Student: The site on this Bacteroidota thioredoxin mixes hydrophobic side chains with an exposed strand backbone and charges of both signs. How does a 72-residue helical minibinder cover the greasy parts while satisfying the polar ones?

The target sequence is MVEDHEKILTLTDKNFQQQTRNKIVLIDFWASWCAPCRMMAPVLNDVAKELNGNSLVGKVNIEQYQSLAQRFGVRSIPTLILLKNGIEVNRFVGVKSKDFLLQQIGKV

The starting binder is SLSRDEEIGLTFIIALKNVYANNGSADRLRRLREAFEEHKRRVEAKGNPRALALVKIADGMIKFLEARLRAQ

Predicted starting complex, target first:
């Protein structure tokens, strides 16, 4: 049971646009019933610790914010969506490593 | 430096390159088209020539990808 790092954004339908505009945000779409999603928590903490400046990690609980999951066509979890300036530039389905995610963030 | 509208235009190009490289879904392309049309209207209202050029490039990419999906 791993707590989220303080740098990780909790994204909601009310803060989503402001928190993701003018930024690079790696977004984890998750649910409490999803065991592989729990595997991503420590990985995303490590990613968040290494990011600086305009690149951030955020999380969307799909149990609470189904409209955000629908907006991005999320059909399975975990799904990680890389946004730049509010625009989806890449996505990754399933569990991913820290090094892979950092590499993908650096490309955009 | 780039204006905001130029940065957004380049971001659409990055996203569309990713759709091409990863065989992105029709649904993902439709969502990009919707967001792009919003951006295109804003740029056309302002008239920034560099931003308009990027809009033209992205529009061509979307049309190509839409045609590719229809052929599948």
């Amino acid at each position: 049971m791993v707590e989220d790092h303080e740098k990780i954004l909790t994204l909601t339908d009310k803060n989503f646009q402001q928190q993701t505009r003018n930024k690079i945000v790696l977004i984890d779409f998750w649910a409490s019933w999803c065991a592989p999603c729990r595997m991503m928590a420590p990985v995303l903490n490590d990613v968040a610790k290494e990011l600086n400046g305009n690149s951030l990690v955020g999380k969307v609980n799909i149990e609470q914010y189904q409209s955000l999951a629908q907006r991005f066509g999320v059909r399975s979890i975990p799904t990680l969506i890389l946004l730049k300036n509010g625009i989806e530039v890449n996505r990754f389905v399933g569990v991913k490593s820290k090094d892979f995610l950092l590499q993908q963030i650096g490309k955009v | 430096s780039l204006s905001r509208d130029e940065e957004i235009g380049l971001t659409f190009i990055i996203a569309l390159k990713n759709v091409y490289a990863n065989n992105g879904s029709a649904d993902r392309l439709r969502r990009l088209r919707e967001a792009f049309e919003e951006h295109k209207r804003r740029v056309e209202a302002k008239g920034n020539p560099r931003a308009l050029a990027l809009v033209k490039i992205a529009d061509g990419m979307i049309k190509f990808l839409e045609a590719r999906l229809r052929a599948q």

Tutor: Its first helix lies against the target's strand residues Lys84, Ile87, Val89 and Asn90 and reaches the loop residues Asn22 and Asn85. Its second helix meets the target's Glu88, Arg71 and Phe72. All structures and binding outcomes here are computed, not measured. We compare each mutant with the reference, the best design so far.

Student: Take R4F/N22I/R28E. Binder Arg4 hydrogen-bonds to target Asn22 and Asn85, the binder's own Asn22 grazes target Asn90, and binder Arg28 forms a salt bridge with target Glu88.

Tutor: Predicted binding is much weaker, and no reliable pose emerges. Phenylalanine cannot make arginine's hydrogen bonds, and Glu28 would face another carboxylate. Either could hurt, but the substitutions are not separated.

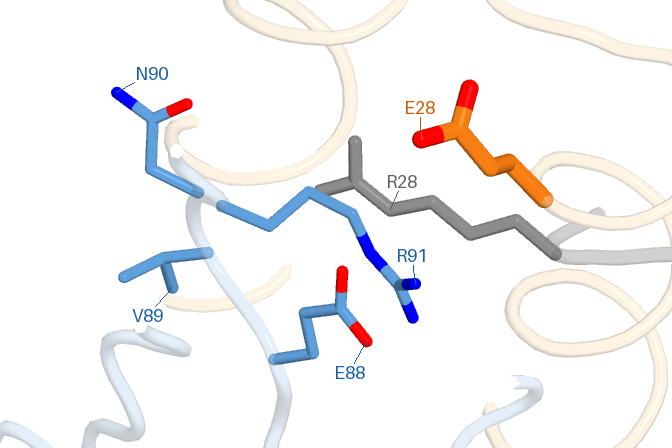
R28E beside target Glu88, Val89, Asn90 and Arg91, with the old side chain gray, the new one orange and target residues blue. Here and below, any dashes link polar atoms that lie close in one sampled model; the discussion ignores those that don't recur across predictions.

Student: What about N48E? Asn48 sits in a binder loop and has no consistent contact with the target.

Tutor: It scores far above the starting design and becomes the reference. Glu48 makes no lasting contact either, so its contacts do not explain the gain. An effect on the binder's fold or overall charge is conceivable.

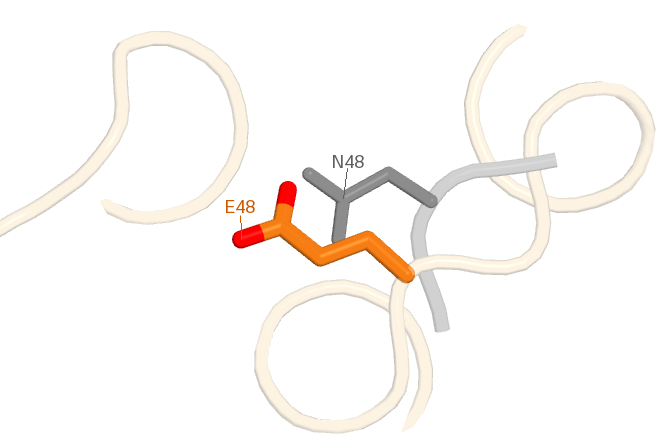
N48E, with no target residue near enough to show.

Student: In A15G/R28K/R31K, binder Ala15 starts against target Val89. In this reference, binder Arg28 pairs with Glu88 and bonds to the Val89 backbone, while binder Arg31 rests on Phe72 and bonds to its backbone. Both arginines lie near the target's positive Arg91.

Tutor: The calculation strongly disfavors it and cannot place the binder with confidence. The lysines preserve charge but lack arginine's flat, hydrogen-bonding guanidinium group. Glycine removes a packing methyl and tends to loosen helices. Any of these might contribute.

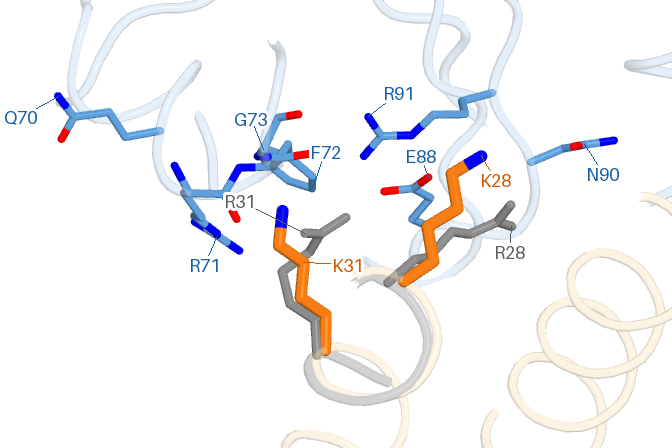
R31K and R28K, overlaid on the earlier pose near target Arg71, Phe72, Glu88 and Arg91.

Student: And E7Q/F12D/R28L? Binder Glu7 brushes target Asn85, Phe12 lies against target Ile87, and Arg28 has its salt bridge.

Tutor: By the model, it is far less likely to bind, and its position is uncertain. Aspartate would put a charge against a hydrocarbon side chain, while leucine offers Glu88 no polar partner. Both are plausible costs.

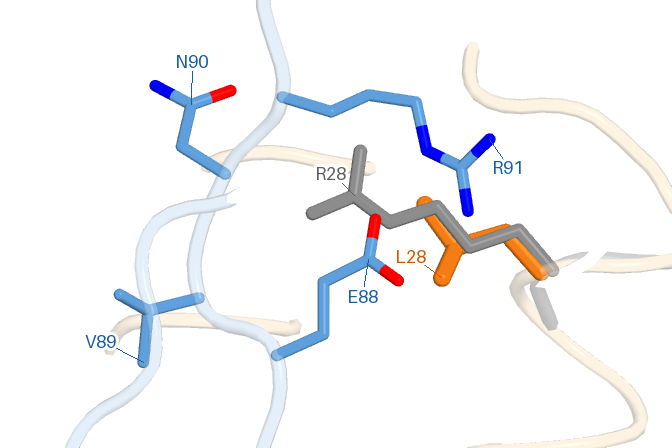
R28L, superimposed on the earlier pose beside target Glu88, Val89, Asn90 and Arg91.

Student: T11A/N18Q/N22E changes the first helix. Binder Thr11 touches target Lys84 and Ile87 and bonds to Asn85. Asn18 bonds to the target's Val89 backbone and touches Asn90, to which binder Asn22 also bonds.

Tutor: This falls far below the reference in the calculation. The binder adopts a different pose, with none of the new residues in steady contact. Perhaps the original short polar side chains together hold the helix in register along the strand.

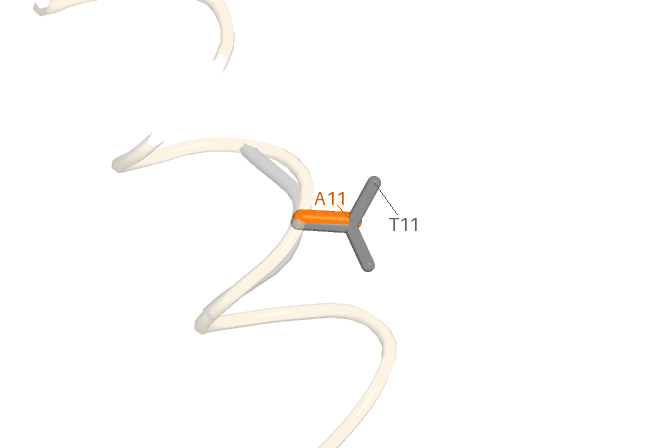
T11A, with the old binder laid onto the new pose and no target residue close enough to draw.

Student: What does R28Q do alone, given Arg28's links to target Glu88 and the Val89 backbone?

Tutor: Predicted binding is essentially unchanged, and the reference stays. Gln28 only skims Glu88, so the salt bridge appears dispensable. Its loss may be offset by removing a positive charge near target Arg91.

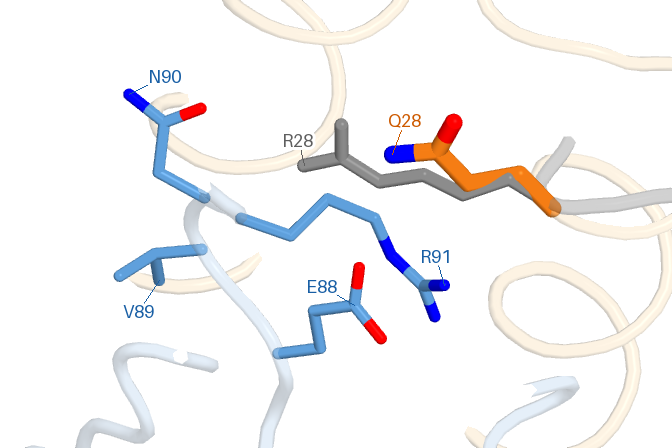
R28Q next to target Glu88, Val89, Asn90 and Arg91.

Student: Consider T11A/F12H/R31M. Binder Thr11 and Phe12 both cover target Ile87, Thr11 bonds to Asn85, and Arg31 bonds to the Phe72 backbone.

Tutor: It scores well below the reference, a large drop. Ala11 still touches Lys84 and Ile87, His12 touches Ile87, and Met31 touches Phe72. However, the hydrogen bonds from positions 11 and 31 vanish, as does binder Arg4's bond to Asn85. That suggests packing alone is insufficient, though the more polar ring at 12 could also matter.

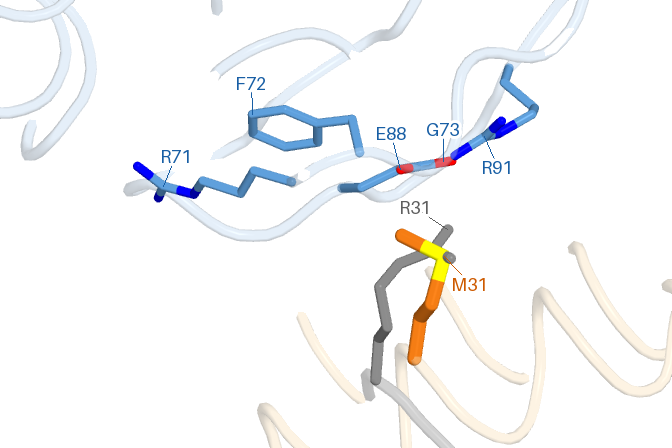
R31M among target Arg71, Phe72, Gly73, Glu88 and Arg91.

Student: How about R4E/R28Q/R31Q? Binder Arg4 bonds to target Asn22, Asn85 and the Arg21 backbone, Arg28 pairs with Glu88, and Arg31 leans on Phe72.

Tutor: Binding is predicted to be far weaker. Gln28 bonds to Glu88 and touches Arg91, and Gln31 bonds to the Arg71 backbone, but Glu4 makes no stable contact. Binder Thr11 also loses its bond to Asn85, and binder Ile14 leaves Val89. Since R28Q alone is neutral, suspicion falls on positions 4 and 31.

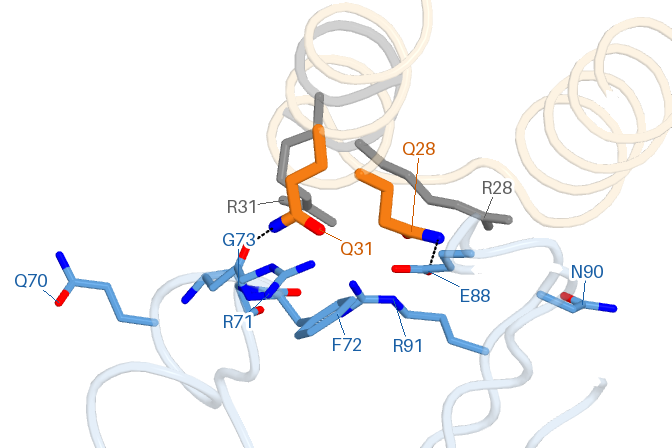
R31Q and R28Q near target Arg71, Phe72, Glu88 and Arg91.

Student: In F12M/N22H/L32E, binder Phe12 starts on target Ile87, binder Asn22 bonds to Asn90, and Leu32 lightly touches target Ile87 and Glu88.

Tutor: The model rates binding as much less likely and finds no convincing pose. Glu32 would bring negative charge toward Glu88 and the hydrophobic Ile87. Replacing the ring at 12 or the amide at 22 may add to that.

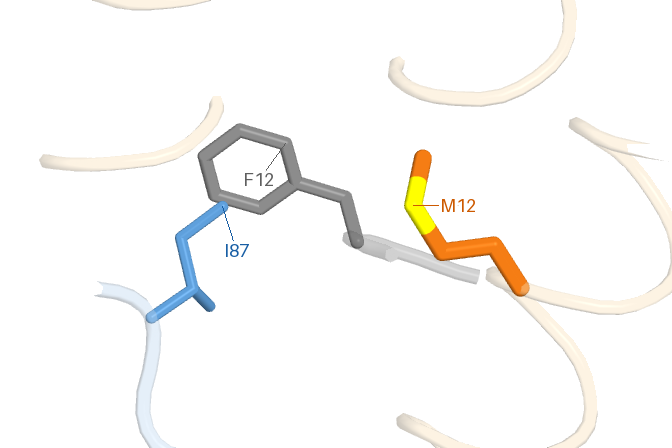
F12M, overlaid on the earlier pose beside target Ile87.

Student: And R4Q/F12M/L32M? Binder Arg4 holds the target's loops, with Phe12 on Ile87 and Leu32 at its fringe.

Tutor: It is heavily disfavored by the calculation, with no dependable placement. Glutamine is shorter than arginine and may miss the loops, and methionine is more flexible than the phenylalanine or leucine it replaces. We cannot assign the loss to any one of them.

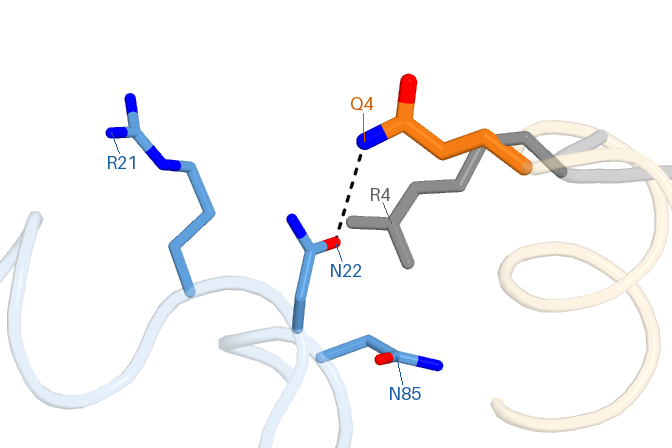
R4Q near target Arg21, Asn22 and Asn85.

Student: What happens with F12T/N18G/R28L? Those binder positions contact target Ile87, the Val89 backbone and Glu88, respectively.

Tutor: Predicted binding weakens greatly, and the pose is unresolved. Threonine offers less surface than phenylalanine, and neither Gly18 nor Leu28 can make a side-chain hydrogen bond. The combination probably removes too much grip on the strand.

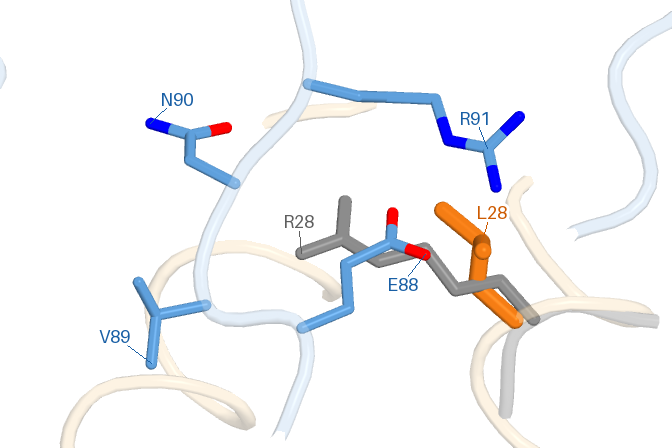
R28L, laid onto the earlier pose by target Glu88, Val89, Asn90 and Arg91.

Student: F12L alone swaps the binder's ring on target Ile87 for another hydrophobic group. How does it fare?

Tutor: It scores far below the reference. Leu12 still touches Ile87, so the contacts do not reveal why. Phenylalanine's size or flat shape may matter, at the interface or within the binder. This isolates a sensitive position, which could contribute to the earlier losses involving Phe12.

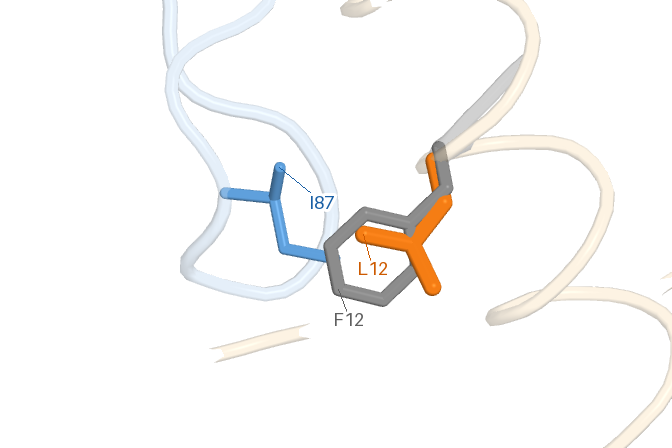
F12L against target Ile87.

Student: Now I14L/R28Q/L69K. Binder Ile14 rests on target Val89 and Val108, Arg28 pairs with Glu88, and Leu69, in the third helix, has no regular target contact.

Tutor: Predicted binding is stronger, and this becomes the reference, with N48E retained. Leu14 covers the same valines, Gln28 bonds to Glu88 and lies against Arg91, and Lys69 has no steady contact. Leucine suits a helix better than isoleucine, and glutamine avoids repelling Arg91, so both may help. But R28Q alone is neutral, and no single substitution can take the credit.

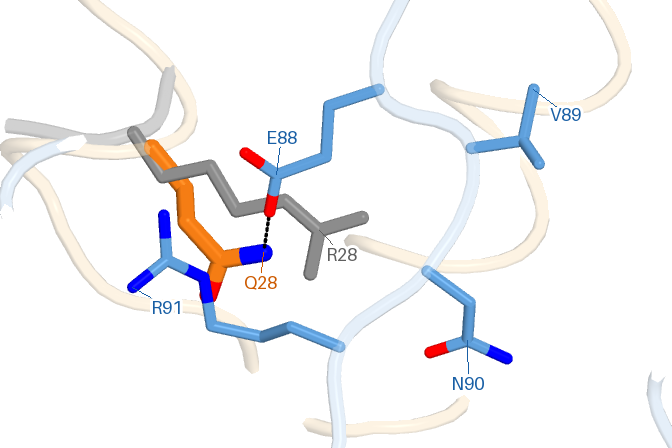
R28Q alongside target Glu88, Val89, Asn90 and Arg91.

Student: What of H39F/R42A/K56R? None of these binder residues consistently touches the target.

Tutor: It scores about level with the reference and is not carried forward. The replacements make no lasting contacts either, which fits positions that contribute little to the interface.

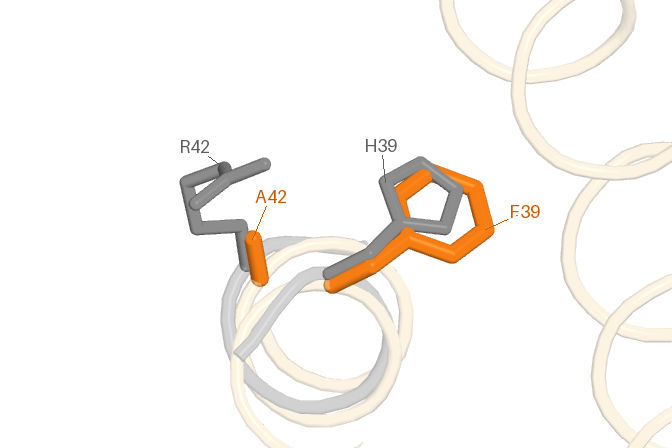
H39F and R42A, with no target residue within drawing distance.

Student: And R4L by itself? Binder Arg4 still bonds to target Asn22, Asn85 and the Arg21 backbone.

Tutor: The calculation disfavors it. Leu4 has no persistent contact, and binder Thr11 loses its bond to Asn85. Arginine's reach and hydrogen-bond donors appear to anchor this end of the helix, consistent with the losses in mutants carrying phenylalanine, glutamate or glutamine here.

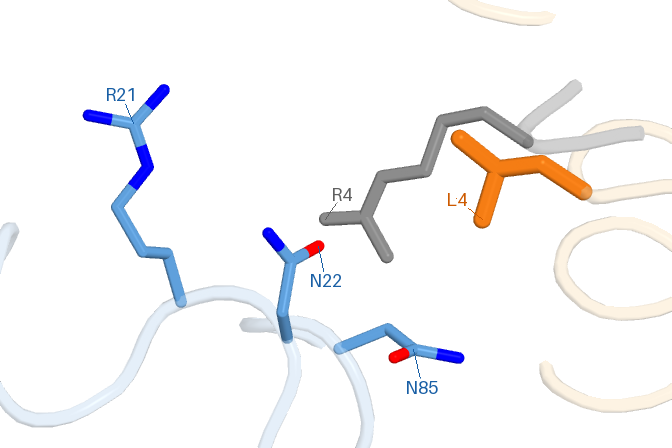
R4L near target Arg21, Asn22 and Asn85.

Student: What about R42A alone? Binder Arg42, in the second helix, has no stable target partner.

Tutor: Predicted binding hardly moves, so the reference stands. Ala42 also lacks a partner, suggesting that the interface does not need this side chain.

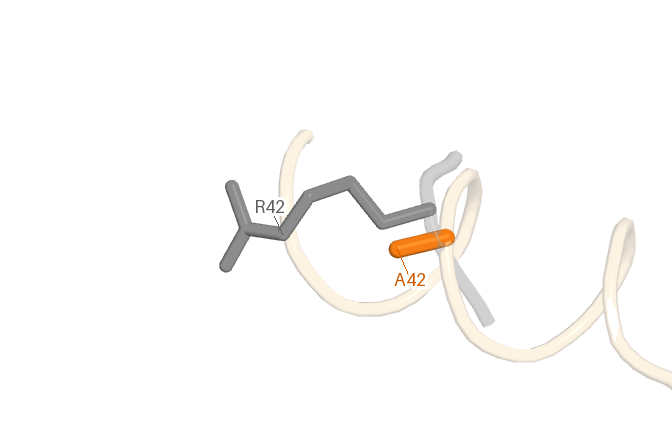
R42A, with no target residue close enough to appear.

Student: Which design comes out best overall?

Tutor: The one carrying I14L/R28Q/N48E/L69K. It scores far above the start, and its predicted interface is confident, including a salt bridge from binder Asp27 to target Arg75.

Its sequence is SLSRDEEIGLTFILALKNVYANNGSADQLRRLREAFEEHKRRVEAKGEPRALALVKIADGMIKFLEARKRAQ

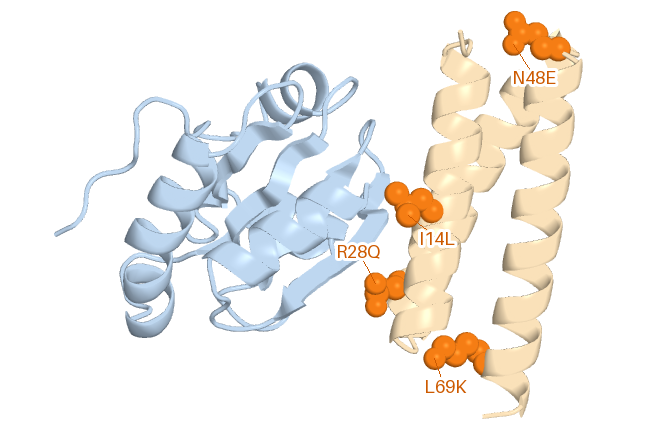
The final complex, with the target pale blue, the binder pale orange and side chains that differ from the start as orange spheres.

Student: So what does this target want from a binder?

Tutor: The predictions favor a first helix that combines hydrophobic packing with well-placed hydrogen bonds. The clearest preferences are binder Phe12 on target Ile87, where even leucine is disfavored, and binder Arg4 reaching the target's loops at Arg21, Asn22 and Asn85.

Between and beyond them, the favored design covers target Val89 with Leu14 and small Ala15, and uses the short polar Thr11, Asn18 and Asn22 to bond to target Asn85, the Val89 backbone and Asn90. On the second helix, it keeps Arg31 against target Phe72. Evidence for these comes only from combined substitutions. Binder position 28 accepts arginine or neutral glutamine beside target Glu88, and Glu48 is favored for reasons its contacts leave open.

The predictions argue against replacing Phe12 or Arg4 and against removing several hydrogen-bonding side chains together. More tentatively, they discourage acidic residues facing target Ile87 or Glu88.